User: The target is thiamine phosphate synthase from Sporomusaceae: MAELICVTQRKLCPDDFLERVSRLAQAKLQAILLREKDLGEADYEELAREVQKRCIPWGVRLIVRRYAGVARRLGVRQLHLSMEELRQAEPGALAGLQVGVSVHSVAEAAEAEHLGTAYLIAGHIYATDCKKGLQPRGLDFLSEVCRTVKMPVYAIGGVTAERVSELLVCGAAGCCVMSGVMQCSAPEEYLTKVLAKLADENL

The starting minibinder is: MNVDKMSPEEAAIALYQLAYDYGAILAPGQTAQGWFDTSSAVSRRDKRLARRLVRQLKKSERGREFLAAIEDLLASQ

The two are predicted to dock like this:
């Protein structure tokens, strides 16, 4: 079944971030990736513990960014890295974790597969306001990544419910949402629309 | 530590973390309590703790929903 991942950016939230996380978890998406790139490890860990408390009861997976130690201390199996972080990881540092990586080219996707990652996030696929000035990679990029690697690929960047079927046709295992769900007035309704489209395609 | 005073959220978190520490992976149709009860690796004290946490969760409809959700989480890879 195609999966939905929410990637956070708390600074975009017009309301209380942790209350929004609770609303997201209750919509029963598959995972929340706590991104929050501005936080150092200690502050990130403190926030991650609060997010985890809100995810666990609803069966929503938490994906920890960057800090393998935080993932281990929280009992989180999934760790998400940049390509640079993956390249720099010491042997054994990632043992026991399911590592996902953000990729921005087919060459990066192939490299990530060679290094043994469990899934990819490929983007940005469509134009998006939060990445003003960046050229979208487009559906041809997504299609080629999906044909090149064997692990699940999730599309990110400008994803809306109306665009989900295009992503699945490219071979994506699902998609990620970030700015739209962080900024909207009713995040649970936002997620429900995307989840309905993901469930609607190809049984 | 005081299970009887835990909220459903606290009990769910505690049960999940206890199961994670033991490496629990639930088989299809297996309950969390069943996994703990039949494991030879789990101490008698922690079997009792797991039983108490499950009992606490079952006291409310919200707790029963949380129990089902974390059992699904423990059944996934």

Expert: None of the binders here has been made or assayed, so all structures and binding effects are predictions.

User: What does changing binder Ile13 to Ala do?

Expert: Ile13, in helix 1, rests against target Lys53 and Ile56. The variant is far less likely to bind, by the model. It has no reliable placement on the target, probably because a methyl group cannot fill the space that isoleucine covers.

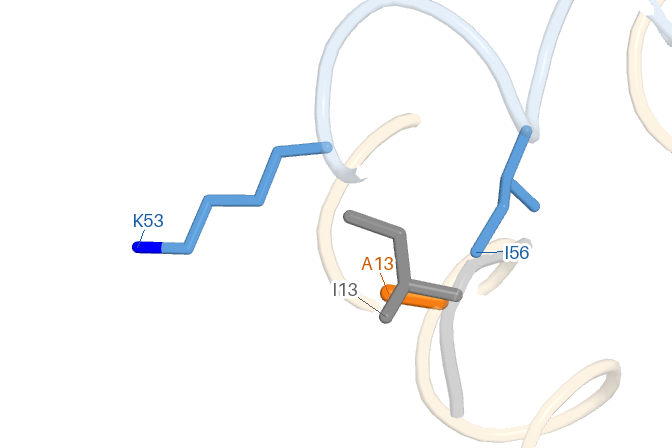
Ile13 to Ala, overlaid on the earlier pose near target Lys53 and Ile56, with the old side chain gray, the new one orange and target residues blue. The close-ups each come from a single predicted structure, whose polar contacts are dashed; some don't hold up in repeat predictions, and the text doesn't count them.

User: What about Ala69 to Met with Ile70 to Met?

Expert: In helix 4, Ala69 touches target Trp58 and Ile70 touches target Ile56. Predicted binding is greatly reduced, and no dependable pose emerges. The long methionines may crowd this surface, though neither can be blamed individually.

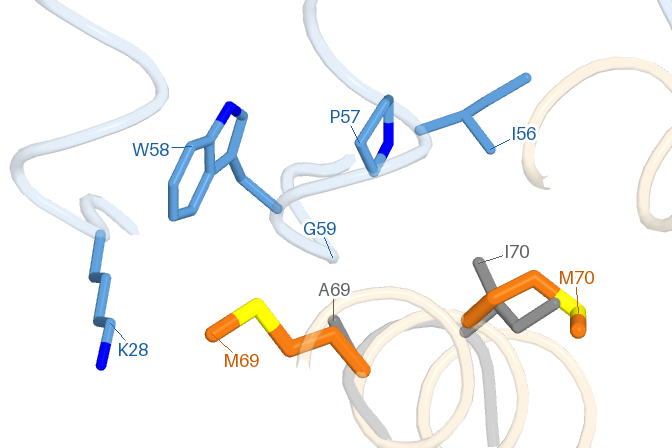
Ala69 to Met and Ile70 to Met, with target Ile56, Pro57 and Trp58.

User: And Tyr20 to Phe?

Expert: Tyr20, in helix 1, lies against target Gly75 and Arg77. Predicted binding is essentially unchanged. Phenylalanine meets target Leu74 and Gly75, suggesting that the hydroxyl adds little. The starting sequence remains the best design so far.

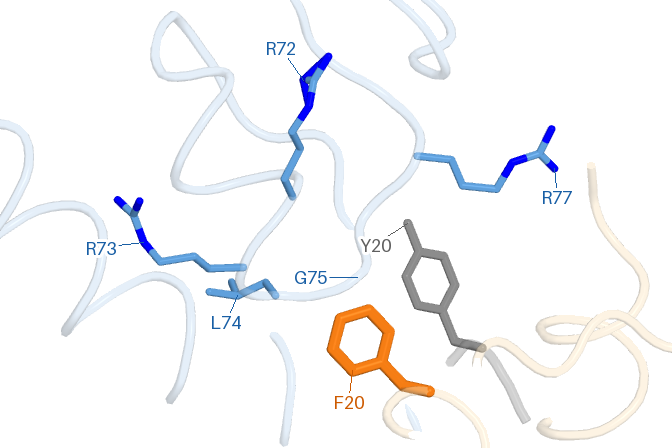
Tyr20 to Phe, with target Leu74, Gly75 and Arg77.

User: How does Tyr16 to Glu with Phe66 to Trp fare?

Expert: Tyr16, in helix 1, contacts target Ile56, while Phe66, in helix 4, covers target Pro57 and Trp58. This variant is a poorer predicted binder, with an uncertain position on the target. A charge beside nonpolar surface or a bulkier ring could be responsible, but the pair does not separate them.

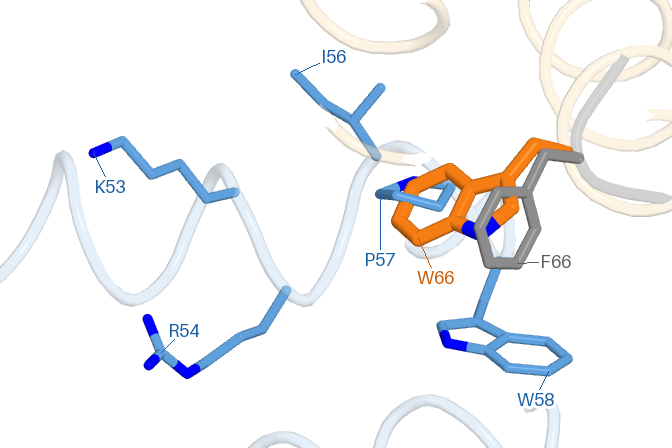
Phe66 to Trp, overlaid on the earlier pose near target Pro57 and Trp58.

User: What if Phe66 goes to Gln instead, on its own?

Expert: That removes the ring lying on target Pro57 and Trp58, and it is computed to be unfavorable. The binder finds no clear pose. A flexible, polar amide is probably a poor partner for those two rings.

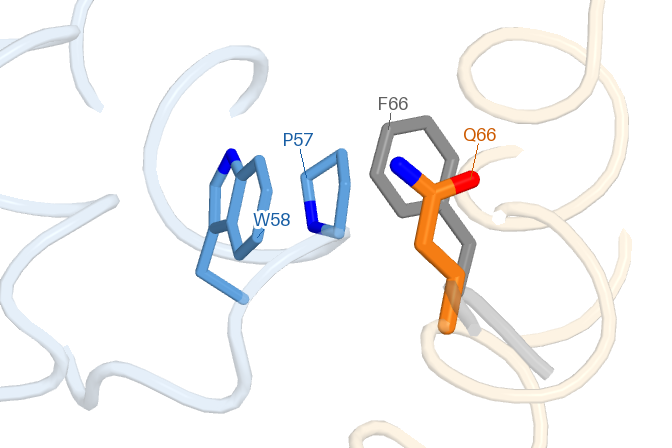
Phe66 to Gln, with target Pro57 and Trp58.

User: What happens with Tyr16 to Phe?

Expert: The side chain touching target Ile56 loses only its hydroxyl. Predicted binding is reduced. There is no trustworthy pose to inspect, and the tyrosine's contacts do not explain why the hydroxyl would matter.

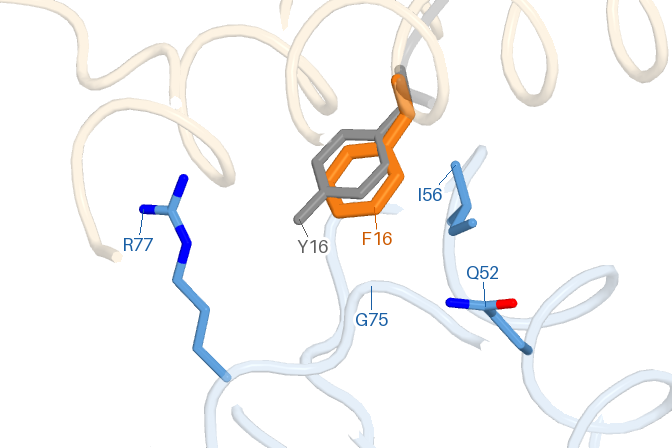
Tyr16 to Phe, with target Gln52, Ile56, Gly75 and Arg77.

User: And Tyr16 to Glu alone?

Expert: Here a carboxylate replaces the ring against target Ile56. The result is a much poorer predicted binder with no settled placement, perhaps because burying a charge beside isoleucine is costly. The loss is smaller when Trp66 accompanies it, so tryptophan may partly compensate in that setting.

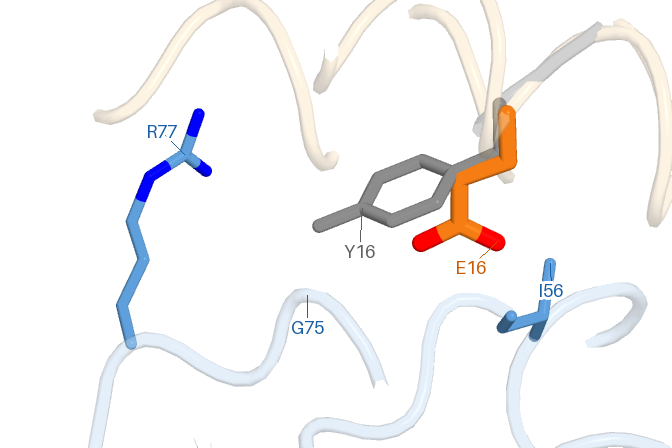
Tyr16 to Glu, overlaid on the earlier pose near target Ile56, Gly75 and Arg77.

User: What does Ala69 to Asn do?

Expert: Ala69 offers just a methyl group to target Trp58. Predicted binding is greatly improved. Asn69 keeps that contact and hydrogen bonds to the backbone of target Pro57. Its short amide probably satisfies an exposed carbonyl without crowding the site. This becomes the best design so far.

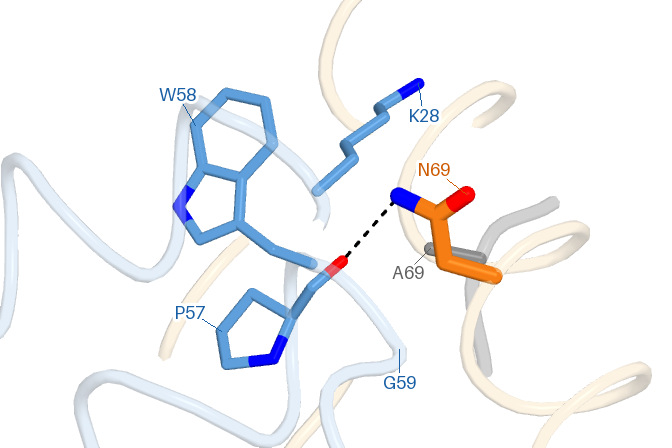
Ala69 to Asn, with target Pro57, Trp58 and Gly59.

User: Building on that, what about binder Gln77 to Arg?

Expert: Gln77, at the binder's C terminus, touches target Arg77 and makes a backbone hydrogen bond to target Gln98. The variant is about as likely to bind as before, by the model. The backbone bond now goes to target Arg77, but the two arginines bring positive charges close together, which may cancel any benefit. Gln77 stays.

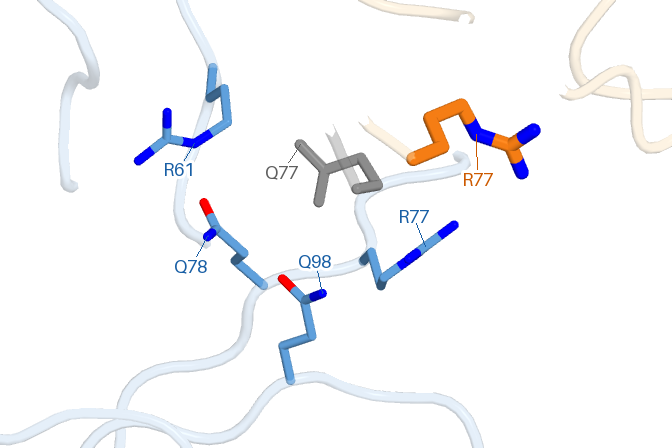
Binder Gln77 to Arg, with target Arg61, Arg77 and Gln98.

User: How about Ile70 to Leu?

Expert: Ile70 sits against target Ile56. The substitution is computed to be unfavorable. Leu70 has no persistent target contact, and binder Ile13 also loses target Ile56, although binder Leu73 picks it up and binder Gln77 settles against target Gln98. Isoleucine's branching near the backbone seems to suit this spot.

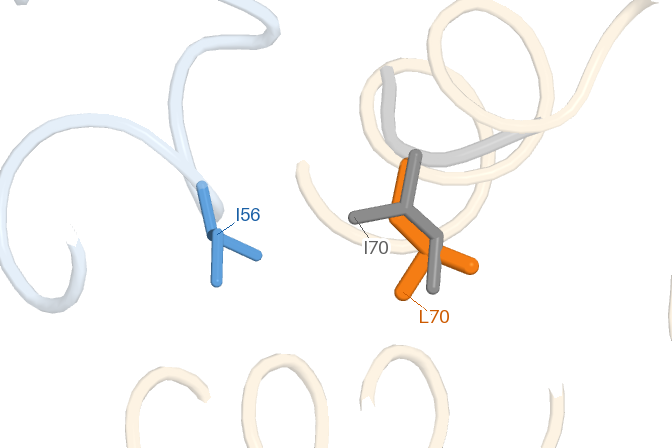
Ile70 to Leu, with target Ile56.

User: And Tyr20 to Gln?

Expert: The tyrosine lies along target Gly75 and Arg77. This variant is a better predicted binder and is carried forward. Gln20 still touches target Gly75, and binder Arg62 now reaches target Trp58. The ring appears dispensable, and a slimmer polar side chain may fit this loop more easily.

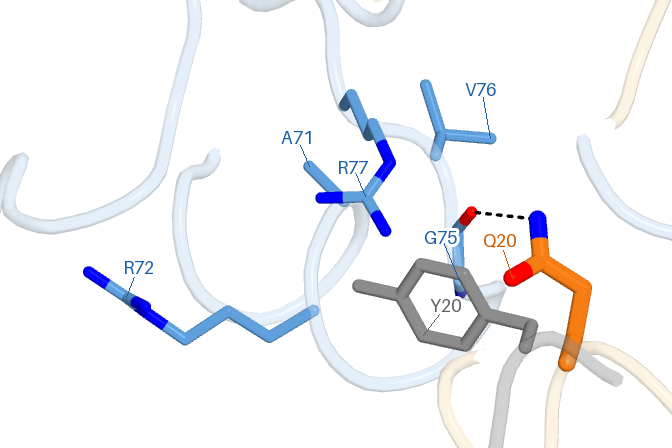
Tyr20 to Gln, with target Gly75, Val76 and Arg77.

User: What comes of binder Ser76 to Pro together with Gln77 to Arg?

Expert: In the best design so far, these tail residues only graze the target, Ser76 at target Arg61 and Gln77 at target Arg77 and Gln98. Predicted binding is improved, and both substitutions are kept.

Pro76 brushes target Arg77. Binder Arg77 forms a salt bridge with target Glu3 and lies against target Gln98 and Arg61, despite the latter's like charge. Elsewhere, binder Glu65 pairs with target Lys28, binder Asn69 touches target Gly59, and binder Leu73 makes a backbone hydrogen bond to target Arg77, while binder Arg62 leaves target Trp58.

Proline may stiffen the tail and steer the arginine toward its acidic partner. However, it is not tried alone, and position 20 has also changed since the earlier arginine variant.

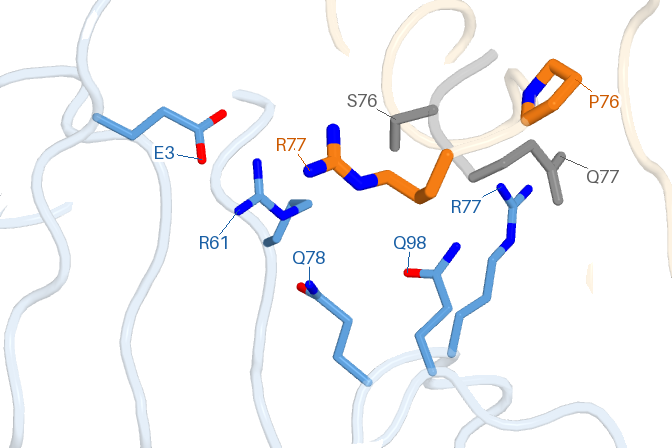
Binder Ser76 to Pro and Gln77 to Arg, with target Glu3, Arg61, Arg77 and Gln98.

User: What about Arg62 to His?

Expert: Arg62, in helix 4, now has no lasting contact with the target. The substitution is computed to be roughly neutral. Histidine has none either, which probably explains the indifference, and Arg62 is retained.

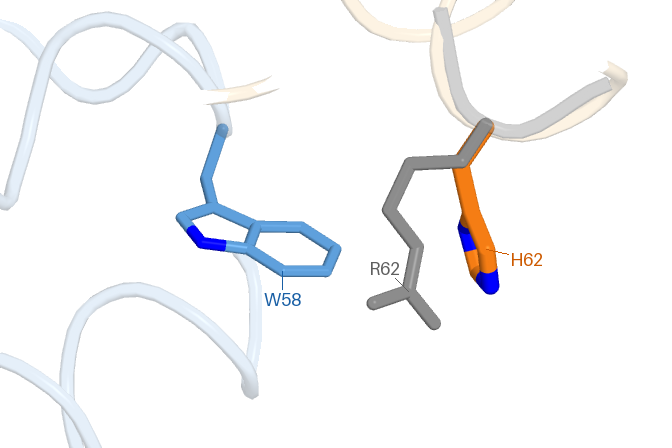
Arg62 to His, with target Trp58.

User: How does Leu73 to Ala turn out?

Expert: Leu73, in helix 4, spans target Ile56, Gly59 and Arg61, and its backbone bonds to target Arg77. By the model, the variant is less likely to bind. Alanine keeps only the Ile56 contact, and the pose shifts. Binder Ile13 loses target Ile56 and Pro57, binder Glu9 trades target Pro57 for a hydrogen bond to target Ser22, and binder Tyr16 meets target Gln52 and Lys53. Leucine's reach likely helps hold the binder in register, and it stays.

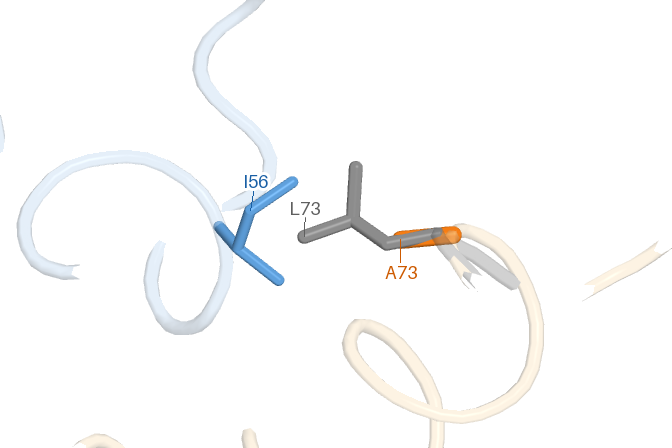
Leu73 to Ala near target Ile56, with the old binder overlaid on the new pose.

User: And Tyr16 to Gly?

Expert: This removes the side chain that leans on target Ile56. The variant is more likely to bind, by the model, and is kept. Gly16 hardly reaches Ile56, but binder Gln20 gains a hydrogen bond to target Gln52, and binder Asp21 a salt bridge with target Arg49. In exchange, binder Glu9, Ile13 and Glu65 lose target Pro57, Ile56 and Lys28, respectively. Having no side chain may let helix 1 settle toward new polar partners, which phenylalanine and glutamate would still obstruct.

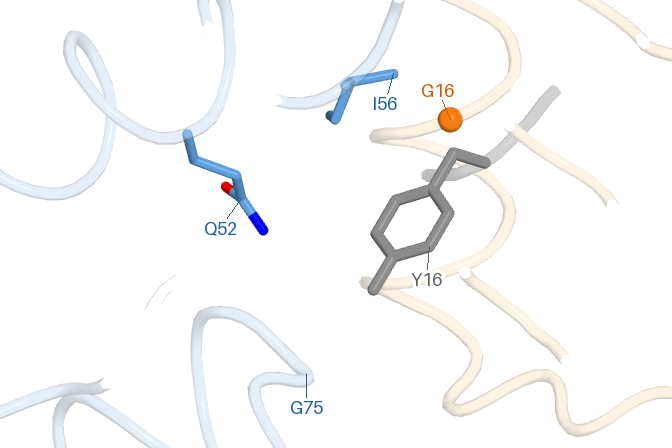
Tyr16 to Gly, with target Gln52, Ile56 and Gly75.

User: Which design is best overall?

Expert: It combines Tyr16 to Gly, Tyr20 to Gln, Ala69 to Asn, Ser76 to Pro and Gln77 to Arg. It is a far better predicted binder than the start, with a confidently modelled interface.

Its sequence is: MNVDKMSPEEAAIALGQLAQDYGAILAPGQTAQGWFDTSSAVSRRDKRLARRLVRQLKKSERGREFLANIEDLLAPR

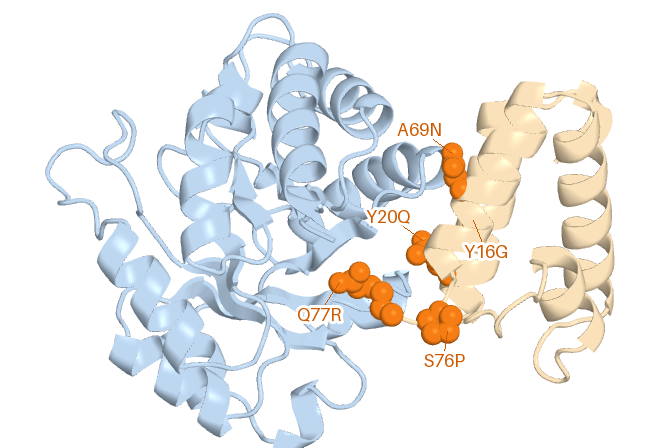
The final complex, with the target pale blue, the binder pale orange and side chains that differ from the start as orange spheres.

User: What does this target want from a binder?

Expert: The predictions favor nonpolar cover around target Lys53 and Ile56 through Gly59, supplied by binder Ala12, Ile13, Phe66, Ile70 and Leu73. They strongly favor asparagine at binder position 69, bonded to the backbone of target Pro57.

Around that core, they favor polar partners: binder Gln20 for target Gln52, binder Asp21 for target Arg49, and binder Arg77, alongside Pro76, for target Glu3. Glycine is the preferred residue among those tried at binder position 16.

They argue against trimming binder Ile13 or Leu73 to alanine, and against glutamine at 66, leucine at 70, paired methionines at 69 and 70, and phenylalanine or especially glutamate at 16.